Researcher: The target is small ribosomal subunit protein uS19 from Synechococcus sp., with this sequence: MGRSLKKGPFIADSLLRKLEKQNDNDDKSVIKTWSRASTILPMMIGHTIAVHNGKSHIPVFITEQMVGHKLGEFAPTRTFKGHIKDKKGGR

The starting design is a 92-residue minibinder: QKPKDLSDKELKKIVEEVIEEGQYDKDEDPVYILSNAVDVLILKQGVGPITKKMLDRLLKIFAKRHSKDPKEREKIIKEGKKYIEERYVVVQ

Predicted starting complex, target first:
């Protein structure tokens, strides 16, 4: 099966594009994203990313200690059923 | 392992939200916008990966909202399905 190359950490293309543009312009405006599965990268440090939790976008200021974690870890959902059932294969 | 199905009304709300609130450039690739909708769908289902059935339904709703051109809609569906299946776990 010649598909699935799990190269590098996952990051949503729309989010990466916004981050690159902001870094080029020294812009720290809040970036909205729905991508809870995106990995926090060093280039994101100092940005505020508003991560969707199912109802609203929760602003998260990115610090160095967050690098390597997923955005969704910092925007908890309000439903206990989906969040506390950690199904590693599901995501 | 089957996620709960959302209604077409709920799927339309997801698509509308990500398109209207997404802060996209005018020429943003539709598959990037679609992936935002998939992320919301997975979250609202509450469990597991998206099913093939739900993905197909979301694709049709997304393409219809994004473009009025039937040929472009078909292209978005085909390319979107490939894009999502390459990056997400999609099950029966």
């Amino acid at each position: 099966m010649g598909r699935s190359l799990k190269k590098g950490p996952f990051i949503a293309d729309s989010l990466l594009r916004k981050l690159e543009k902001q870094n080029d312009n020294d812009d720290k405006s809040v970036i909205k994203t729905w991508s809870r599965a995106s990995t926090i990268l060093p280039m994101m440090i100092g940005h505020t990313i508003a991560v969707h939790n199912g109802k609203s976008h929760i602003p998260v200021f990115i610090t160095e200690q967050m690098v390597g974690h997923k955005l969704g870890e910092f925007a908890p959902t309000r439903t206990f059923k989906g969040h506390i059932k950690d199904k590693k294969g599901g995501r | 392992q089957k996620p709960k199905d959302l209604s077409d009304k709920e799927l339309k709300k997801i698509v509308e939200e990500v398109i209207e609130e997404g802060q996209y450039d005018k020429d943003e690739d539709p598959v990037y916008i679609l992936s935002n909708a998939v992320d919301v769908l997975i979250l609202k289902q509450g469990v597991g990966p998206i099913t093939k059935k739900m993905l197909d339904r979301l694709l049709k709703i997304f393409a219809k909202r994004h473009s009025k051109d039937p040929k472009e809609r078909e292209k978005i569906i085909k390319e979107g399905k490939k894009y999502i299946e390459e990056r997400y776990v999609v099950v029966q």

How does it sit on the target?

Modeller: It has no reliable placement, so its contacts cannot be assigned. All structures and outcomes here are computed predictions, and none comes from an assay. Each step is compared with the parent, meaning the best design up to that point.

Researcher: The first mutation is D39N, in the binder's second helix. What happens?

Modeller: Asp39 has no assignable partner in the starting design, and the variant scores below it. The placement stays uncertain, so contacts cannot explain the cost of removing this charge.

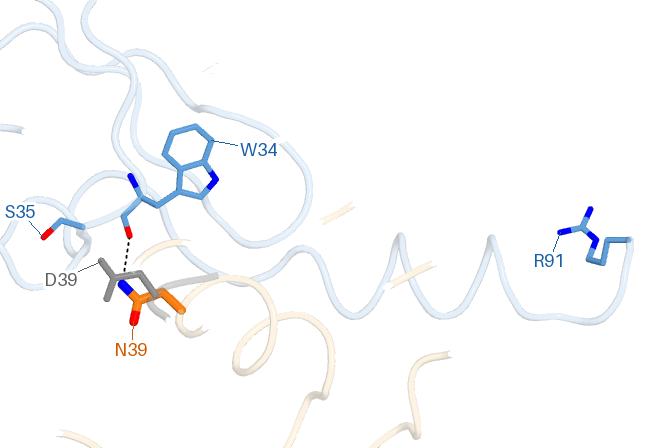
D39N, with the old side chain in gray, the new one in orange, and target residues Trp34, Ser35 and Arg91 in blue. Each close-up shows one of several predicted models, with close polar atoms joined by dashes; the text goes by what most predictions agree on, which may be fewer bonds.

Researcher: What about V40A, next door?

Modeller: Val40 likewise has no assignable partner. The mutation is predicted to improve binding greatly, and this variant becomes the parent. The binder now has a defined position, with Ala40 against the target's Trp34. A lone methyl group probably lets the helix approach the broad indole ring where branched valine gets in the way.

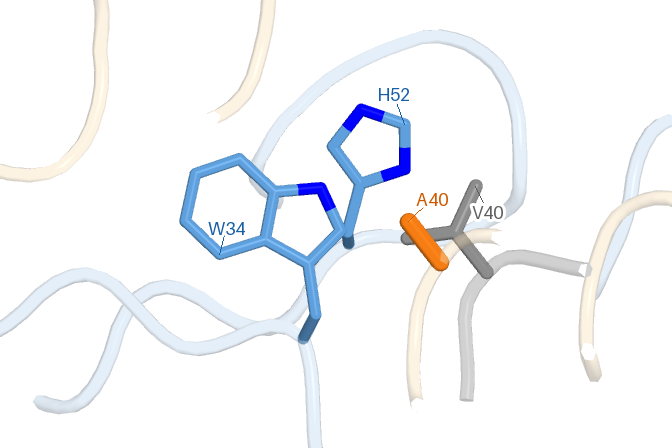
V40A beside target residues Trp34 and His52.

Researcher: And A40Q at the same position?

Modeller: Ala40 rests on the target's Trp34, and replacing it gives a poorer predicted binder. Gln40 still meets that ring and hydrogen bonds to target His52, but the binder's Glu21 loses its hydrogen bond to target His57. Alanine outranks both valine and glutamine, which suggests that space here is tight.

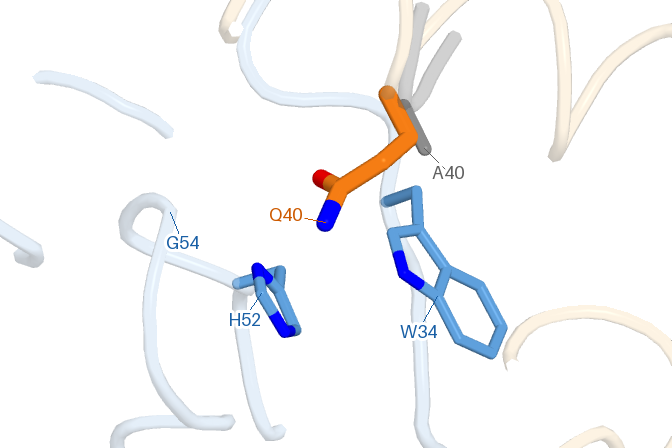
A40Q with target residues Trp34, His52 and Gly54.

Researcher: With Ala40 kept, what does D39V do?

Modeller: In this parent, Asp39 lies against the target's Trp34 and Ser35. Valine is predicted to destabilize the complex severely, and the binder no longer has a dependable position. A greasy, branched side chain may suit this partly polar spot poorly.

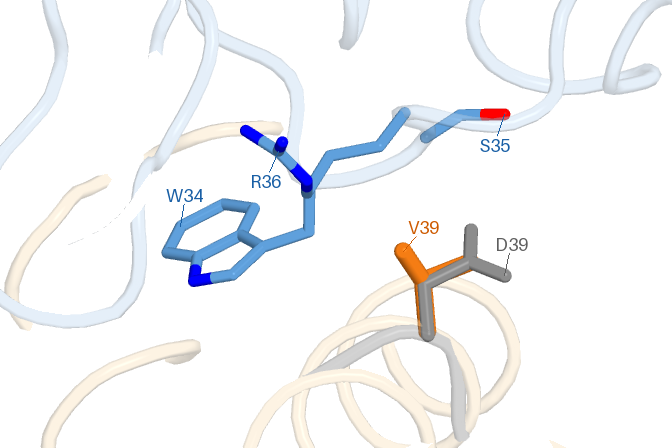
D39V overlaid on the parent's pose, near target residues Trp34, Ser35 and Arg36.

Researcher: How does a small polar residue fare there, with D39S?

Modeller: It replaces the same aspartate on target Trp34 and Ser35, and scores far below the parent. The placement is again unresolved. Polarity alone seems insufficient: asparagine, valine and serine all lack the carboxylate, whose negative charge may complement this basic target.

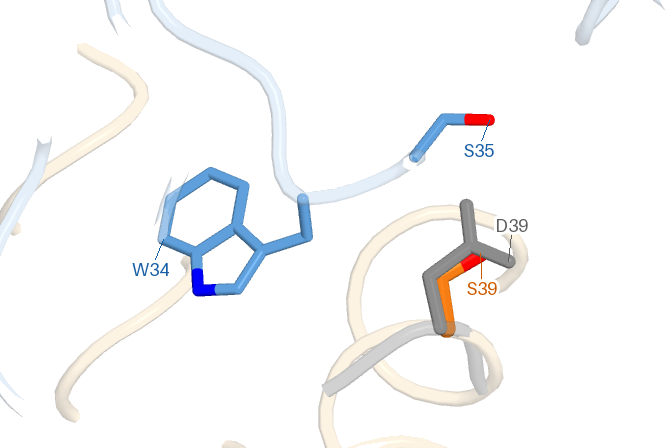
D39S overlaid on the parent's pose, with target residues Trp34 and Ser35.

Researcher: What about Q23I, in the loop after the binder's first helix?

Modeller: Gln23 leans on the target's Lys32 and hydrogen bonds to its backbone. The mutation is predicted to impair binding. Ile23 makes a backbone hydrogen bond to target Lys18, but binder Gly22 loses its own bond to that lysine, and binder Glu21 loses its bond to target His57. Isoleucine's side chain cannot hydrogen bond, so the loop probably loses an anchor.

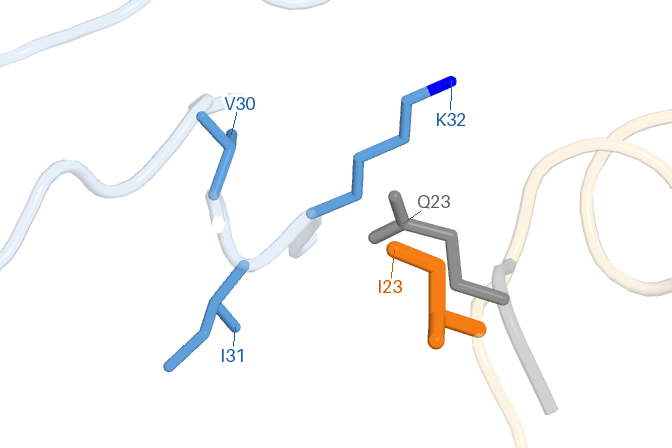
Q23I alongside target residues Val30, Ile31 and Lys32.

Researcher: Next is V18A, within the first helix.

Modeller: Val18 touches the target's Trp34. The alanine variant is a much poorer predicted binder, with no trustworthy placement. Trimming valine probably removes part of the hydrophobic surface around the indole, so a small side chain is not automatically an advantage near this ring.

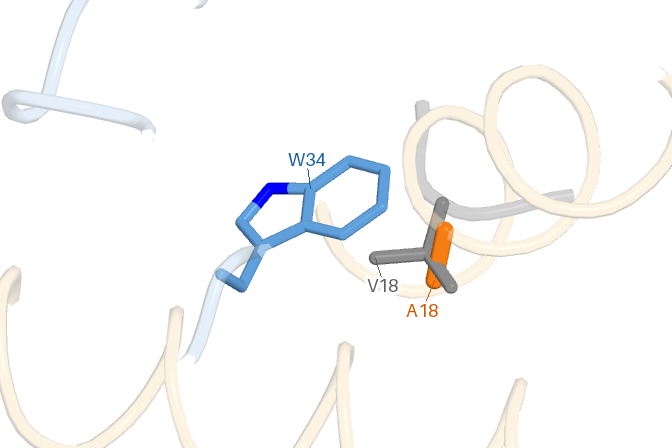
V18A overlaid on the parent's pose, next to target residue Trp34.

Researcher: What does Y83N do in the fourth helix?

Modeller: Tyr83 hydrogen bonds to the target's Asp13. The change is predicted to destabilize the complex greatly, leaving no clear binding arrangement. Asparagine can also donate a hydrogen bond, but is probably too short to reach. Losing the ring may also disturb the binder's own packing.

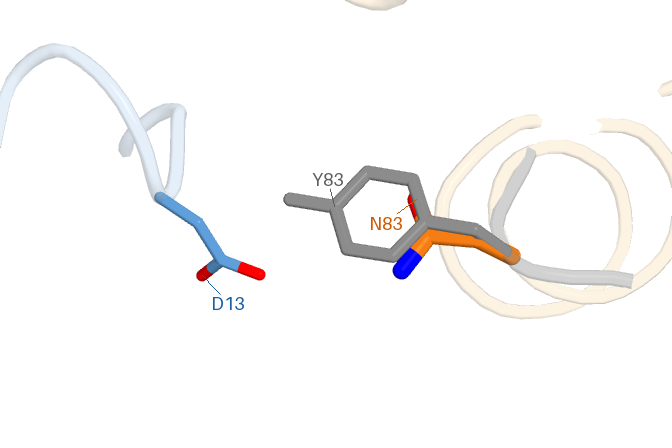
Y83N overlaid on the parent's pose, with target residue Asp13.

Researcher: How about E21M and L43P together?

Modeller: Glu21, in the first helix, contacts target Trp34 and hydrogen bonds to target His57. Leu43, in the second, nestles against the target's Arg36, Asn53 and Gly54. The pair scores far below the parent and cannot be placed with confidence. Proline within a helix is a plausible cause, since it interrupts backbone hydrogen bonding, but neither mutation is tested alone.

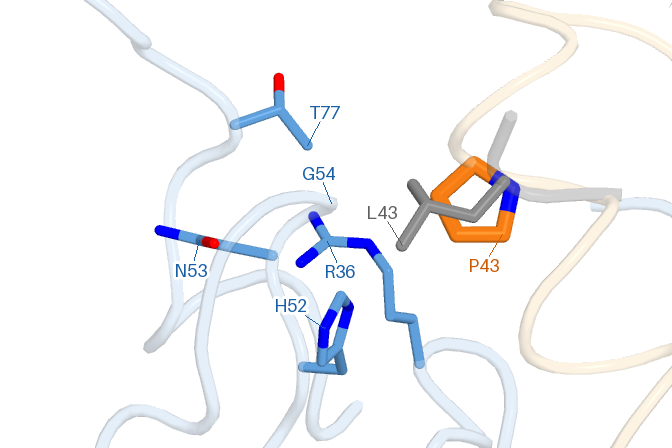
L43P among target residues Arg36, His52, Asn53 and Gly54.

Researcher: And R87Y, back in the fourth helix?

Modeller: Arg87 forms a salt bridge with the target's Asp13. Tyrosine is predicted to impair binding sharply. It lies against target Lys6 instead, and the binder shifts, losing the hydrogen bonds from its Glu21 to target His57 and from its Lys44 to the backbone of target Gly54. The cost may come from the lost charge pair, or from a bulky ring favoring a different alignment.

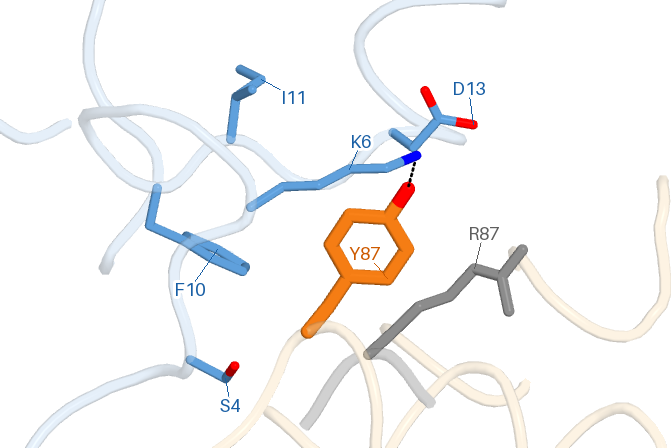
R87Y with target residues Ser4, Lys6, Phe10 and Asp13.

Researcher: What happens when N36L is combined with D39N?

Modeller: Both are in the second helix. Asn36 hydrogen bonds to target Ser14 and touches target Trp34, while Asp39 meets the target's Trp34 and Ser35. This is a far poorer predicted binder, and its position is undefined. Leucine cannot keep the side-chain hydrogen bond, and D39N is already unfavorable in the starting design, so both may contribute.

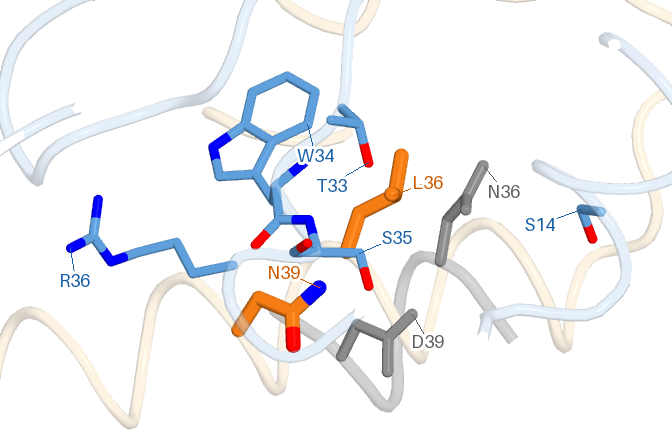
N36L and D39N near target residues Ser14, Trp34 and Ser35.

Researcher: What about changing two binder tyrosines, with Y24S and Y32Q?

Modeller: Tyr24, in the loop, only grazes target Trp34. Tyr32, in the second helix, lies across the target's Asp13, Ser14 and Arg17. Together the mutations are predicted to destabilize the complex strongly, and no reliable arrangement emerges. The broader contact of Tyr32 makes it the likelier loss, though this step cannot separate them.

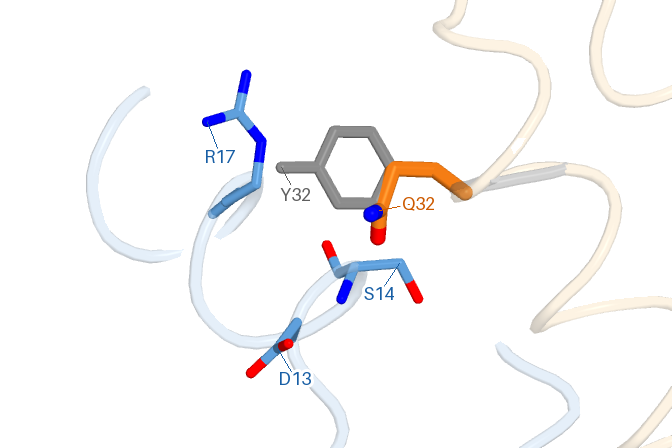
Y32Q overlaid on the parent's pose, facing target residues Asp13, Ser14 and Arg17.

Researcher: And introducing aromatic rings, with E21Y and L43F?

Modeller: Glu21 engages the target's Trp34 and His57, and Leu43 fits against its Arg36, Asn53 and Gly54. The variant scores far below the parent, with no settled position. The rings may be too bulky, or the glutamate's charge may be missed. Again, the loss belongs to the pair.

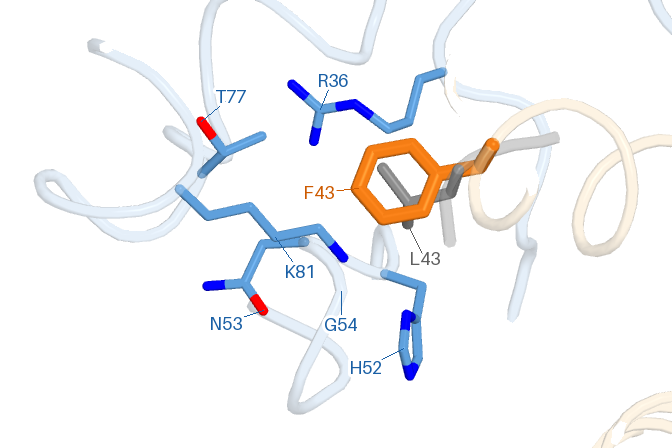
L43F with target residues Arg36, His52, Asn53 and Gly54.

Researcher: What does D29P do, in the loop before the second helix?

Modeller: Asp29 has no consistent contact with the target. Proline is predicted to stabilize the complex, and it joins Ala40 in the new parent. Pro29 rests against target Arg17, the backbone of binder Asp27 gains a hydrogen bond to that arginine, and binder Glu28 gains one to target Ser14. The bond from binder Glu21 to target His57 disappears, so it seems dispensable. Proline restricts the backbone and may hold this loop in a shape that suits the target's helix.

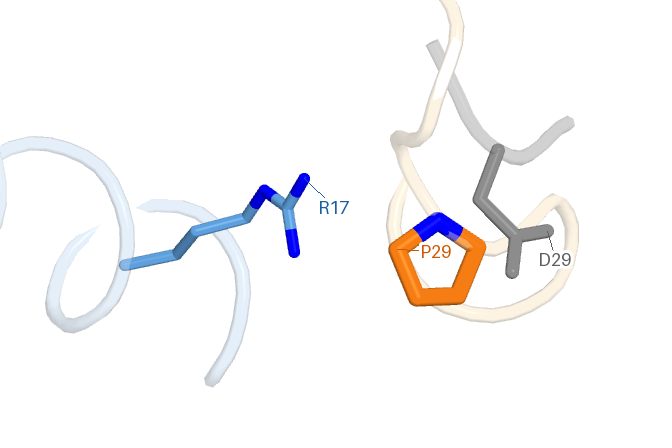
D29P beside target residue Arg17.

Researcher: How does R87Q fare on that parent?

Modeller: Here Arg87 makes a backbone-to-backbone hydrogen bond with target Ser4. The variant scores about level with the parent, so arginine stays. Gln87 only brushes target Asp13. The positive charge appears unnecessary in this background, which hints that tyrosine's trouble is its ring, although the parents differ.

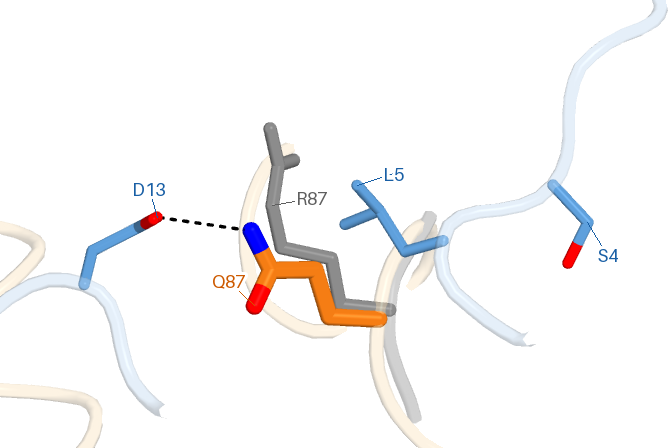
R87Q with target residues Ser4, Leu5 and Asp13.

Researcher: What about N36D together with Y88E?

Modeller: Asn36 bonds to target Ser14 and contacts target Trp34, while Tyr88, just past the fourth helix, touches target Gly2. The result is a better predicted binder, and both mutations are carried forward. Asp36 keeps the hydrogen bond to the serine, and Glu88 has no lasting target contact. Binder Glu28 gives up its bond to target Ser14 and settles against target Arg17. Added negative charge may suit a target rich in lysine and arginine, but neither mutation can take the credit alone.

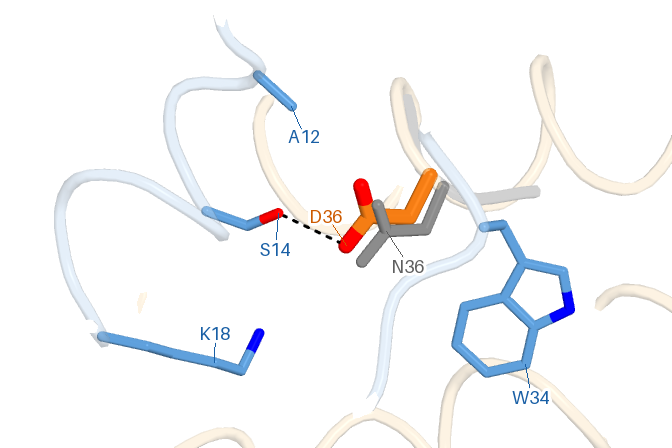
N36D near target residues Ala12, Ser14, Lys18 and Trp34.

Researcher: And K71E, in the fourth helix?

Modeller: Lys71 makes no persistent contact with the target. Predicted binding is essentially unchanged, and the parent is kept. Glu71 finds no partner either, suggesting that negative charge adds little this far from the interface.

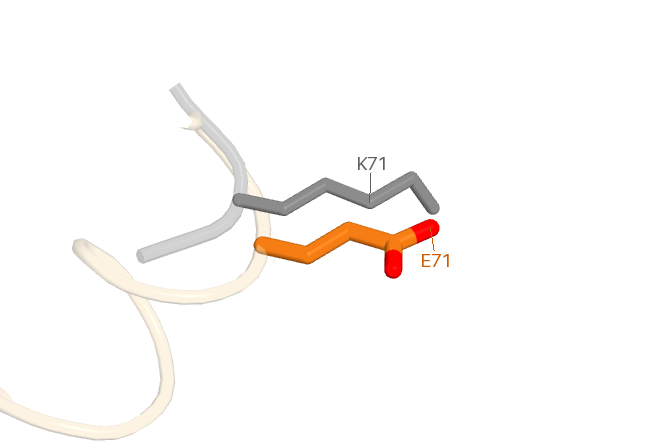
K71E, with no target residue close enough to be drawn.

Researcher: Which design is best overall?

Modeller: The one carrying V40A, D29P, N36D and Y88E. It is a far better predicted binder than the start, with a confidently modelled interface. Its sequence is: QKPKDLSDKELKKIVEEVIEEGQYDKDEPPVYILSDAVDALILKQGVGPITKKMLDRLLKIFAKRHSKDPKEREKIIKEGKKYIEEREVVVQ

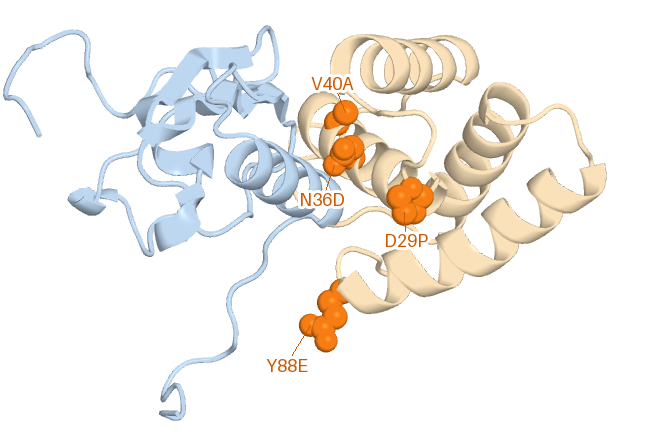
The whole final complex, with the target in pale blue, the binder in pale orange, and side chains that differ from the start as orange spheres.

Researcher: What does this target want from a binder?

Modeller: The predictions favor a close fit around the target's Trp34, supplied by binder Val18, Glu21, Asp39 and Ala40. Position 40 does best with a very small side chain, position 18 with valine's hydrophobic bulk, and position 39 with aspartate. Nearby, binder Leu43 and Lys44 meet the target loop around Gly54, although the leucine is only ever changed in combination.

Along the target helix from Asp13 to Lys21, they favor tyrosines and acidic side chains. Binder Tyr32 lies across it, Tyr83 bonds to target Asp13, and Asp36 bonds to target Ser14. In the binder's loop, Asp25 and Glu28 form salt bridges with target Arg17, with Asp25 also reaching target Lys21. That loop does best with proline at 29 and with glutamine at 23, whose amide can bond to the target's backbone.

The predictions argue against larger residues at 40, removing the carboxylate at 39, shortening 18 or 83, and placing isoleucine at 23 or tyrosine at 87, where glutamine is tolerated. They also disfavor the paired replacements at 21 and 43, at 24 and 32, and at 36 and 39, and show no gain from a distant charge swap at 71.